The binder covered a mostly open surface of a GFA family protein from an unclassified Salinisphaera: an alanine-rich strand and loop, a short neighbouring helix, and a rim of charged side chains. The binder was a 73-residue miniprotein that faced this surface mainly with its first and third helices.

Target sequence: MIEGGCLCGAVRYAIAGALADIQVCHCRSCQKAQGTAFATNIPVARDCFEWRRGQAEICDYESSPGKHRLFCGRCGSPLISRRDDAPDAARVRAGTLDAPVHARIASQAFVAETPCWWPPAADVVCFDGARSETGG

Starting binder sequence: GSSPIFKLILKLFEELEKTGDLKKTVKKARRELFKALLKELPEESEKSIKRRVKTRVYYMKQAMKNIAREAAQ

All structures and binding effects here are model predictions, so experiments might show something different. Each variant was built on the best design up to that point, which I call the baseline, and compared with it. Mutations always refer to the binder.

The first variant was F13L, in helix 1, where Phe13 lay across the target's Ala16, Gly17 and Ala18. Its predicted grip on the target was far looser than before. The model could not place this binder reliably, so there were no new contacts to read. Alanine and glycine leave a shallow surface with exposed backbone, which a flat ring probably covers better than a branched leucine.

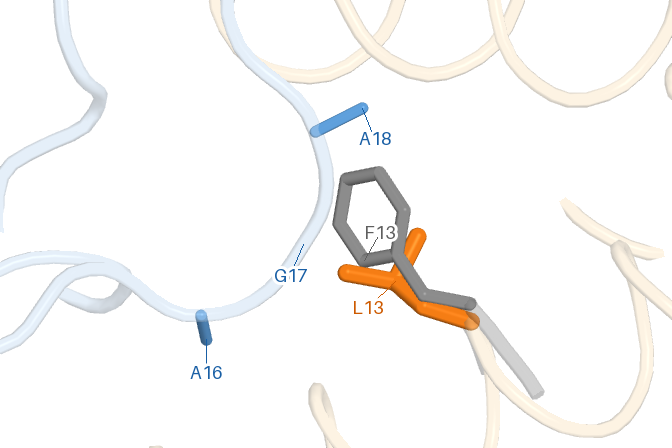
F13L beside target Ala16, Gly17 and Ala18, with the old side chain in gray, the new one in orange and target residues in blue. The close-ups each come from a single predicted structure, whose polar contacts are dashed; only those that persist from model to model count as bonds in the text.

F6L changed another helix 1 ring, one that nestled among the target's Met1, Ala14, Ile15, Ala16, Cys48 and Glu50. The mutation strongly disfavored binding in the model. Leu6 kept only Glu50, and the hydrogen bonds from binder Ser2 to target Arg52 and from binder Ser3 to target Glu50 disappeared. The ring likely both filled this site and held the binder's N-terminus in position.

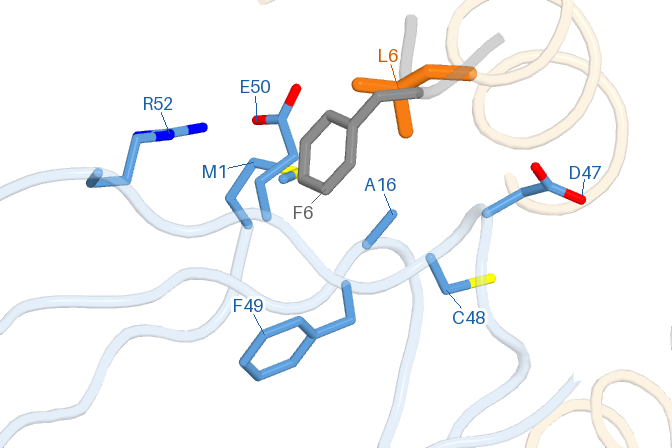
F6L with target Met1, Ala16, Cys48, Glu50 and Arg52 around it.

Next, F13L was paired with L33F. Phe13 covered the target's Ala16 to Ala18, while Leu33, in helix 2, only grazed target Asp47. The predicted result was a large setback, again without a trustworthy bound structure. F13L had done as much alone, so I could conclude only that a ring at position 33 did not rescue it.

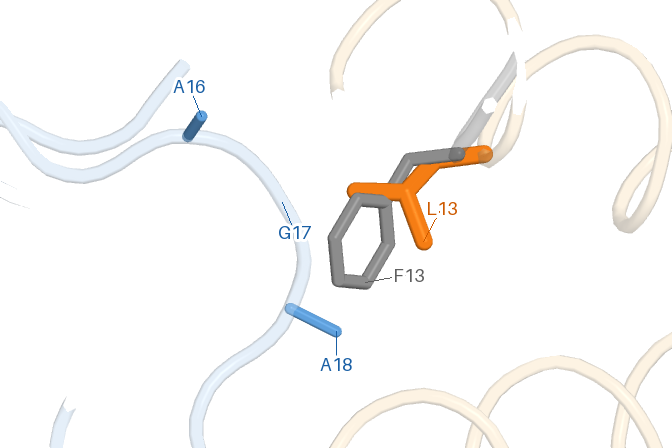
F13L, from the variant with L33F, next to target Ala16, Gly17 and Ala18.

Q62N shortened a helix 3 glutamine that brushed target Ala20. It gave a loss in predicted affinity. Asn62 actually settled against Ala20 and hydrogen-bonded to the backbone of target Asp21. Elsewhere, however, binder Phe13 lost target Ala16, binder Arg52 lost its salt bridge to target Asp88, and binder Tyr59 traded target Pro43 for Asp88. The shorter side chain may have gained its local bond by shifting the binder off better contacts.

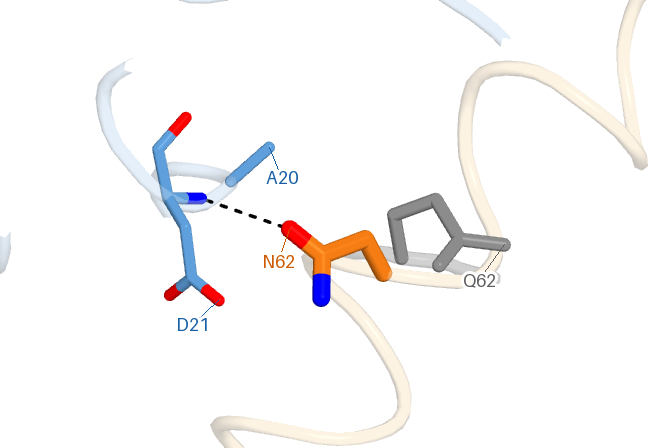
Q62N near target Ala20 and Asp21.

S48A and A68Q came together, both at helix 3 positions with no lasting contact with the target. The modelled grip was tighter than before, and this variant became the baseline. Neither new residue engaged the target, and the only gain was binder Arg69 resting against target Arg104, so the contacts did not really explain it. Alanine favors a helix more than serine does, which might have helped, but the two mutations were never separated.

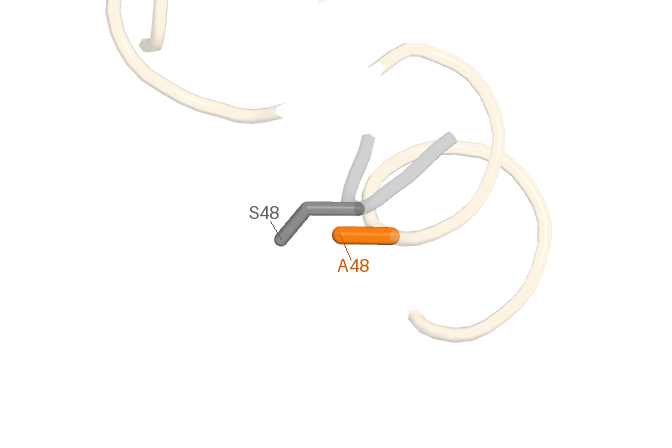
S48A, from the variant with A68Q, with no target residue close enough to draw.

F6N was then combined with R56D. Phe6 occupied the site between target Met1 and Cys48, and Arg56, in helix 3, lay against target Arg46 and formed salt bridges with target Asp47 and Asp88. Together the mutations were predicted to weigh heavily against binding. Asn6 made only glancing contacts, and the N-terminal hydrogen bonds vanished again. Asp56 touched target Ala45 but put a negative charge against Asp47, which picked up a salt bridge from binder Arg52. A polar residue in a largely nonpolar site and a charge repulsion were both plausible causes, and I could not divide the blame.

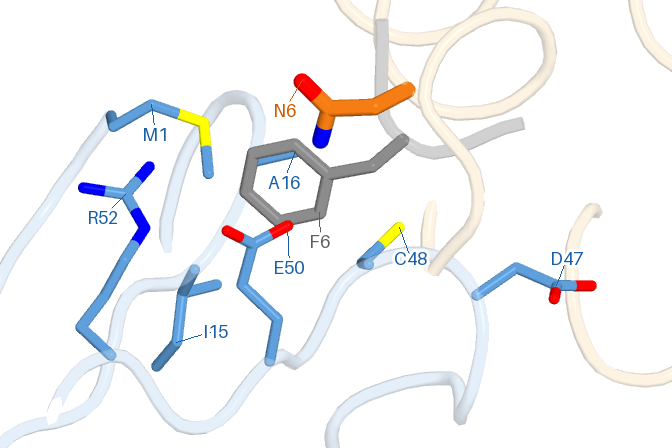
F6N, from the variant with R56D, among target Met1, Ile15, Ala16, Cys48 and Glu50.

N66D altered a helix 3 asparagine that hydrogen-bonded to target Asp21 and to the backbone of target Leu19. In the prediction this was a major setback. Asp66 made neither bond and sat close to the like charge of Asp21. Aspartate has nearly the shape of asparagine but lacks its amide NH2, so the likely cause was the exchange of a hydrogen-bond donor for a repelling charge.

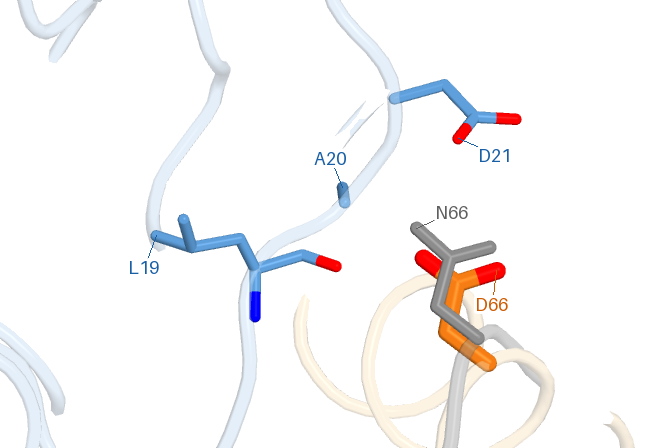
N66D alongside target Leu19, Ala20 and Asp21.

E70A removed a glutamate near the end of helix 3 that had no persistent target contact in this baseline. Predicted affinity came out about even, and the baseline stayed. Ala70 made no steady contact either, as might be expected at the edge of an interface.

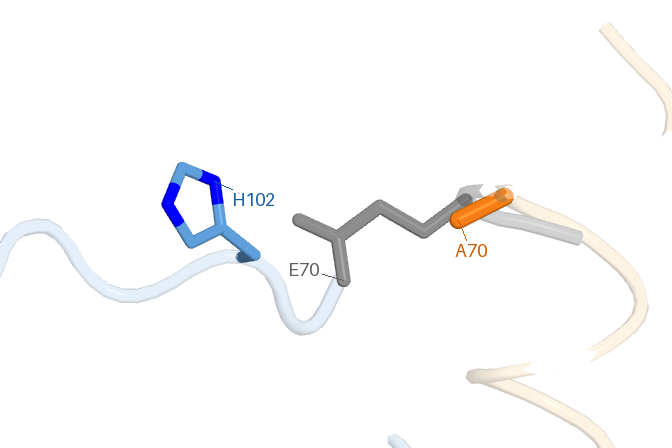
E70A with target His102 nearby.

R56A took away the arginine that touched target Arg46 and bridged to target Asp47 and Asp88. The computed grip was tighter than before, and the mutation was carried forward into a new baseline. Ala56 only skimmed target Ala45 and Asp47. Binder Arg52 gave up its salt bridge with Asp88 for one with Asp47, coming up against target Arg46, and binder Met60 lost target Ala45. My inference was that Arg56 had been crowded among positive charges, and that Arg52 could serve Asp47 in its place. The same switch had appeared with R56D, though there it came with an acid facing Asp47 and without Phe6.

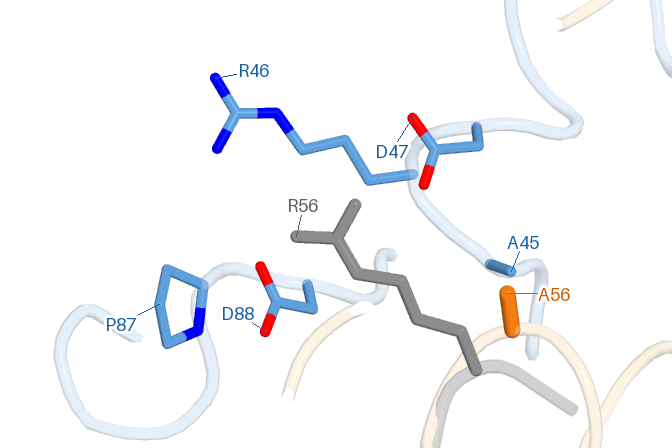
R56A among target Ala45, Arg46, Asp47, Pro87 and Asp88.

L10I and R51L were tested as a pair. Leu10, in helix 1, touched target Met1 and Ala16, and Arg51, in helix 3, now formed a salt bridge with target Asp88. Their net influence on predicted binding was neutral, and neither was kept. Ile10 held Ala16 but lost Met1, while Leu51 hardly reached Asp88. Unless the two effects cancelled, neither lost contact mattered much.

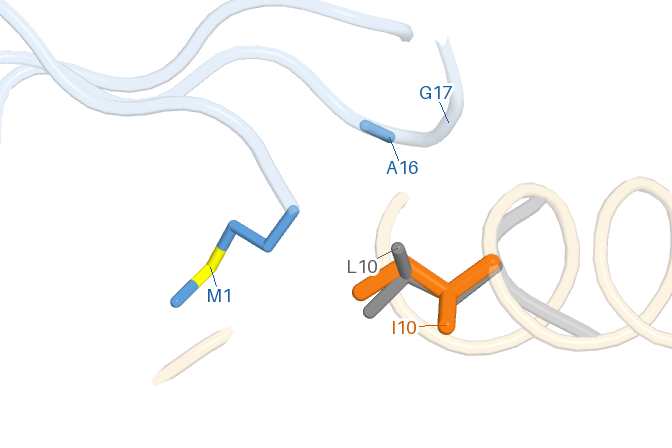
L10I, from the variant with R51L, near target Met1, Ala16 and Gly17.

F13Y with A63L enlarged two residues facing the same target loop, Phe13 over Ala16 to Ala18 and Ala63, in helix 3, against Ala18 and Leu19. The modelled outcome was a severe setback. Tyr13 lost target Ala18, and Leu63 lost target Leu19. Binder Asn66 also dropped its bond to the Leu19 backbone, binder Met60 left target Cys48, and binder Arg52 left target Asp88, although binder Thr55 gained target Ala45. Extra bulk may have propped the helices away from the surface, but either mutation could have been responsible.

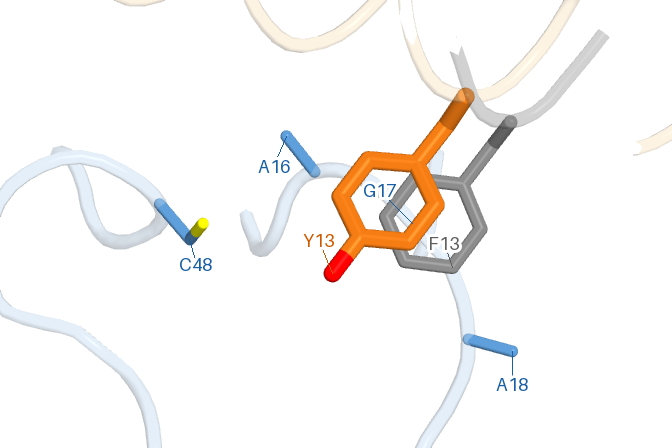
F13Y, from the variant with A63L, beside target Ala16, Gly17, Ala18 and Cys48.

F6L was tried again on the updated baseline, where Phe6 touched target Phe49 as well as its earlier partners. Predicted affinity fell, though less steeply than the first time. Leu6 now kept only target Met1, and binder Ser2 and Ser3 again lost their hydrogen bonds. Leucine had found a different partner in each background, suggesting that it could not span the site.

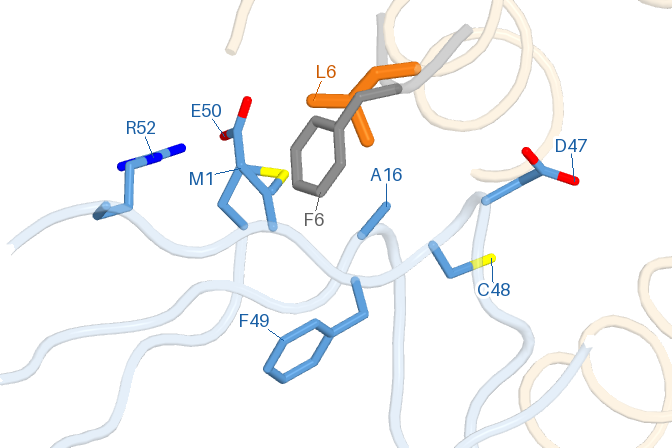
F6L on the updated baseline, with target Met1, Ala16, Cys48, Phe49 and Glu50.

F6S put a small polar residue in place of that same ring, between target Met1, Ala16, Cys48 and Glu50. The predicted grip was much looser than before. Ser6 just grazed Glu50, and the N-terminal hydrogen bonds were gone. Leucine, asparagine and serine had all lost those bonds, consistent with a site that needed the size and flat shape of the ring.

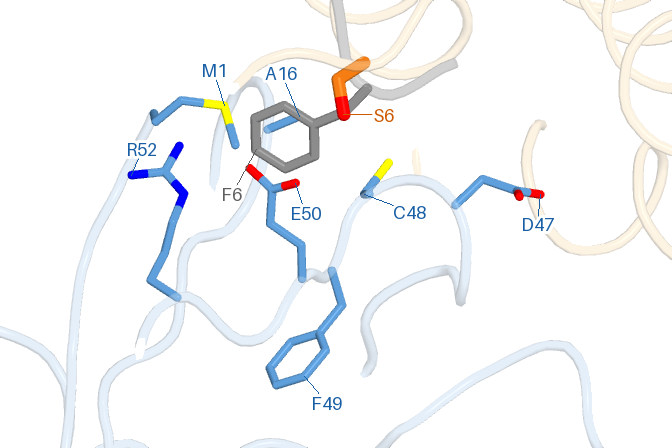
F6S amid target Met1, Ala16, Cys48, Phe49 and Glu50.

I5Y changed the helix 1 isoleucine that leaned on target Asp47. It was predicted to disfavor binding strongly. Tyr5 made only faint contact with Asp47, and no other contact changed, which left the size of the drop poorly explained. The long ring may simply not have fitted where the compact isoleucine did.

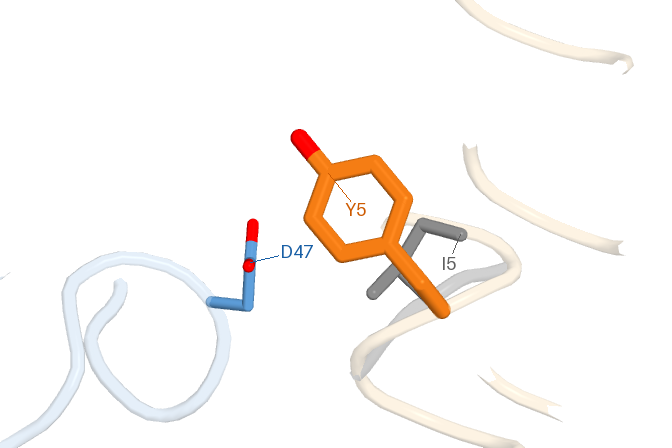
I5Y next to target Asp47.

S2N sat in the binder's N-terminal loop, where Ser2 hydrogen-bonded to target Arg52. It amounted to a neutral change in predicted binding and was not adopted. Asn2 made the same bond, presumably because either side chain can offer the arginine an oxygen.

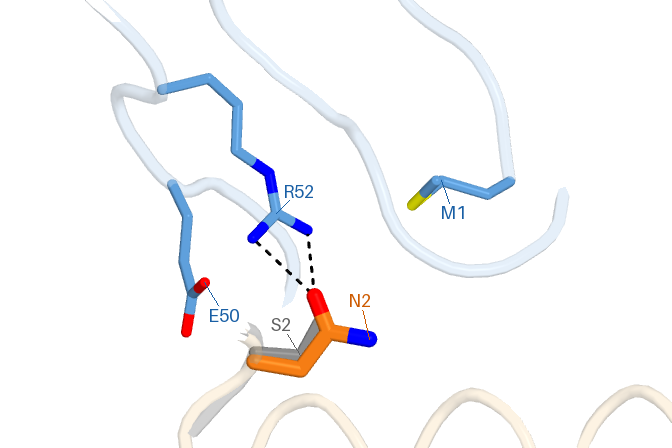
S2N near target Met1, Glu50 and Arg52.

L37M was combined with E70A. Leu37, in helix 2, lightly touched target Asp47, and in this baseline Glu70 formed a salt bridge with target Arg104. Predicted affinity was essentially level, so the baseline stood. Met37 made fuller contact with Asp47, while Ala70 lost the bridge. These may have offset each other, or both may have been minor, as E70A alone had been earlier.

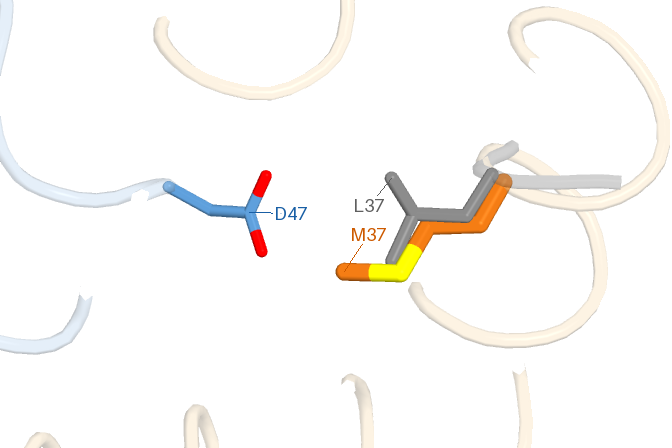
L37M, from the variant with E70A, beside target Asp47.

The best design overall carried S48A, R56A and A68Q. Its predicted binding was far better than that of the starting binder, and its interface was modelled with confidence.

Final binder sequence: GSSPIFKLILKLFEELEKTGDLKKTVKKARRELFKALLKELPEESEKAIKRRVKTAVYYMKQAMKNIQREAAQ

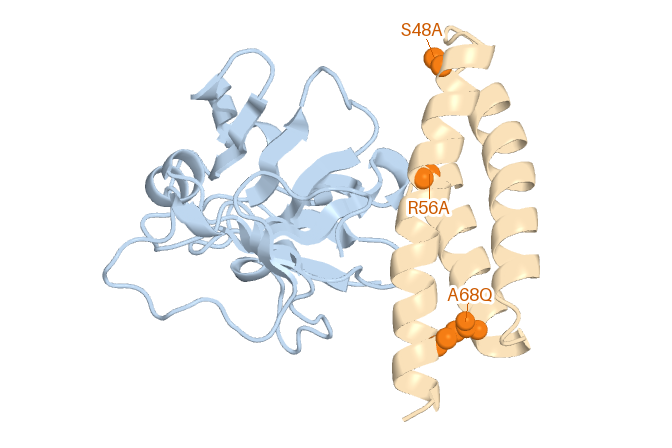
The final complex, with the target in pale blue, the binder in pale orange and the side chains that differ from the start as orange spheres.

For this target, the predictions favored phenylalanine at binder positions 6 and 13, one filling the site between target Met1 and Cys48 and the other covering target Ala16 to Ala18. They favored compact isoleucine at 5, glutamine over asparagine at 62, and a neutral hydrogen-bond donor at 66 for target Leu19 and Asp21. At 56, alanine was preferred to arginine, with binder Arg52 pairing with target Asp47. Ala48 and Gln68 were supported only as a pair. Binder Ile9, Tyr59, Met60 and Ile67 supplied further nonpolar contact but were never varied, while positions 2, 10, 37, 51 and 70 appeared to tolerate the changes tried. The predictions argued against shrinking either ring, placing tyrosine at 5, enlarging 13 and 63 together, or putting an acid opposite target Asp21.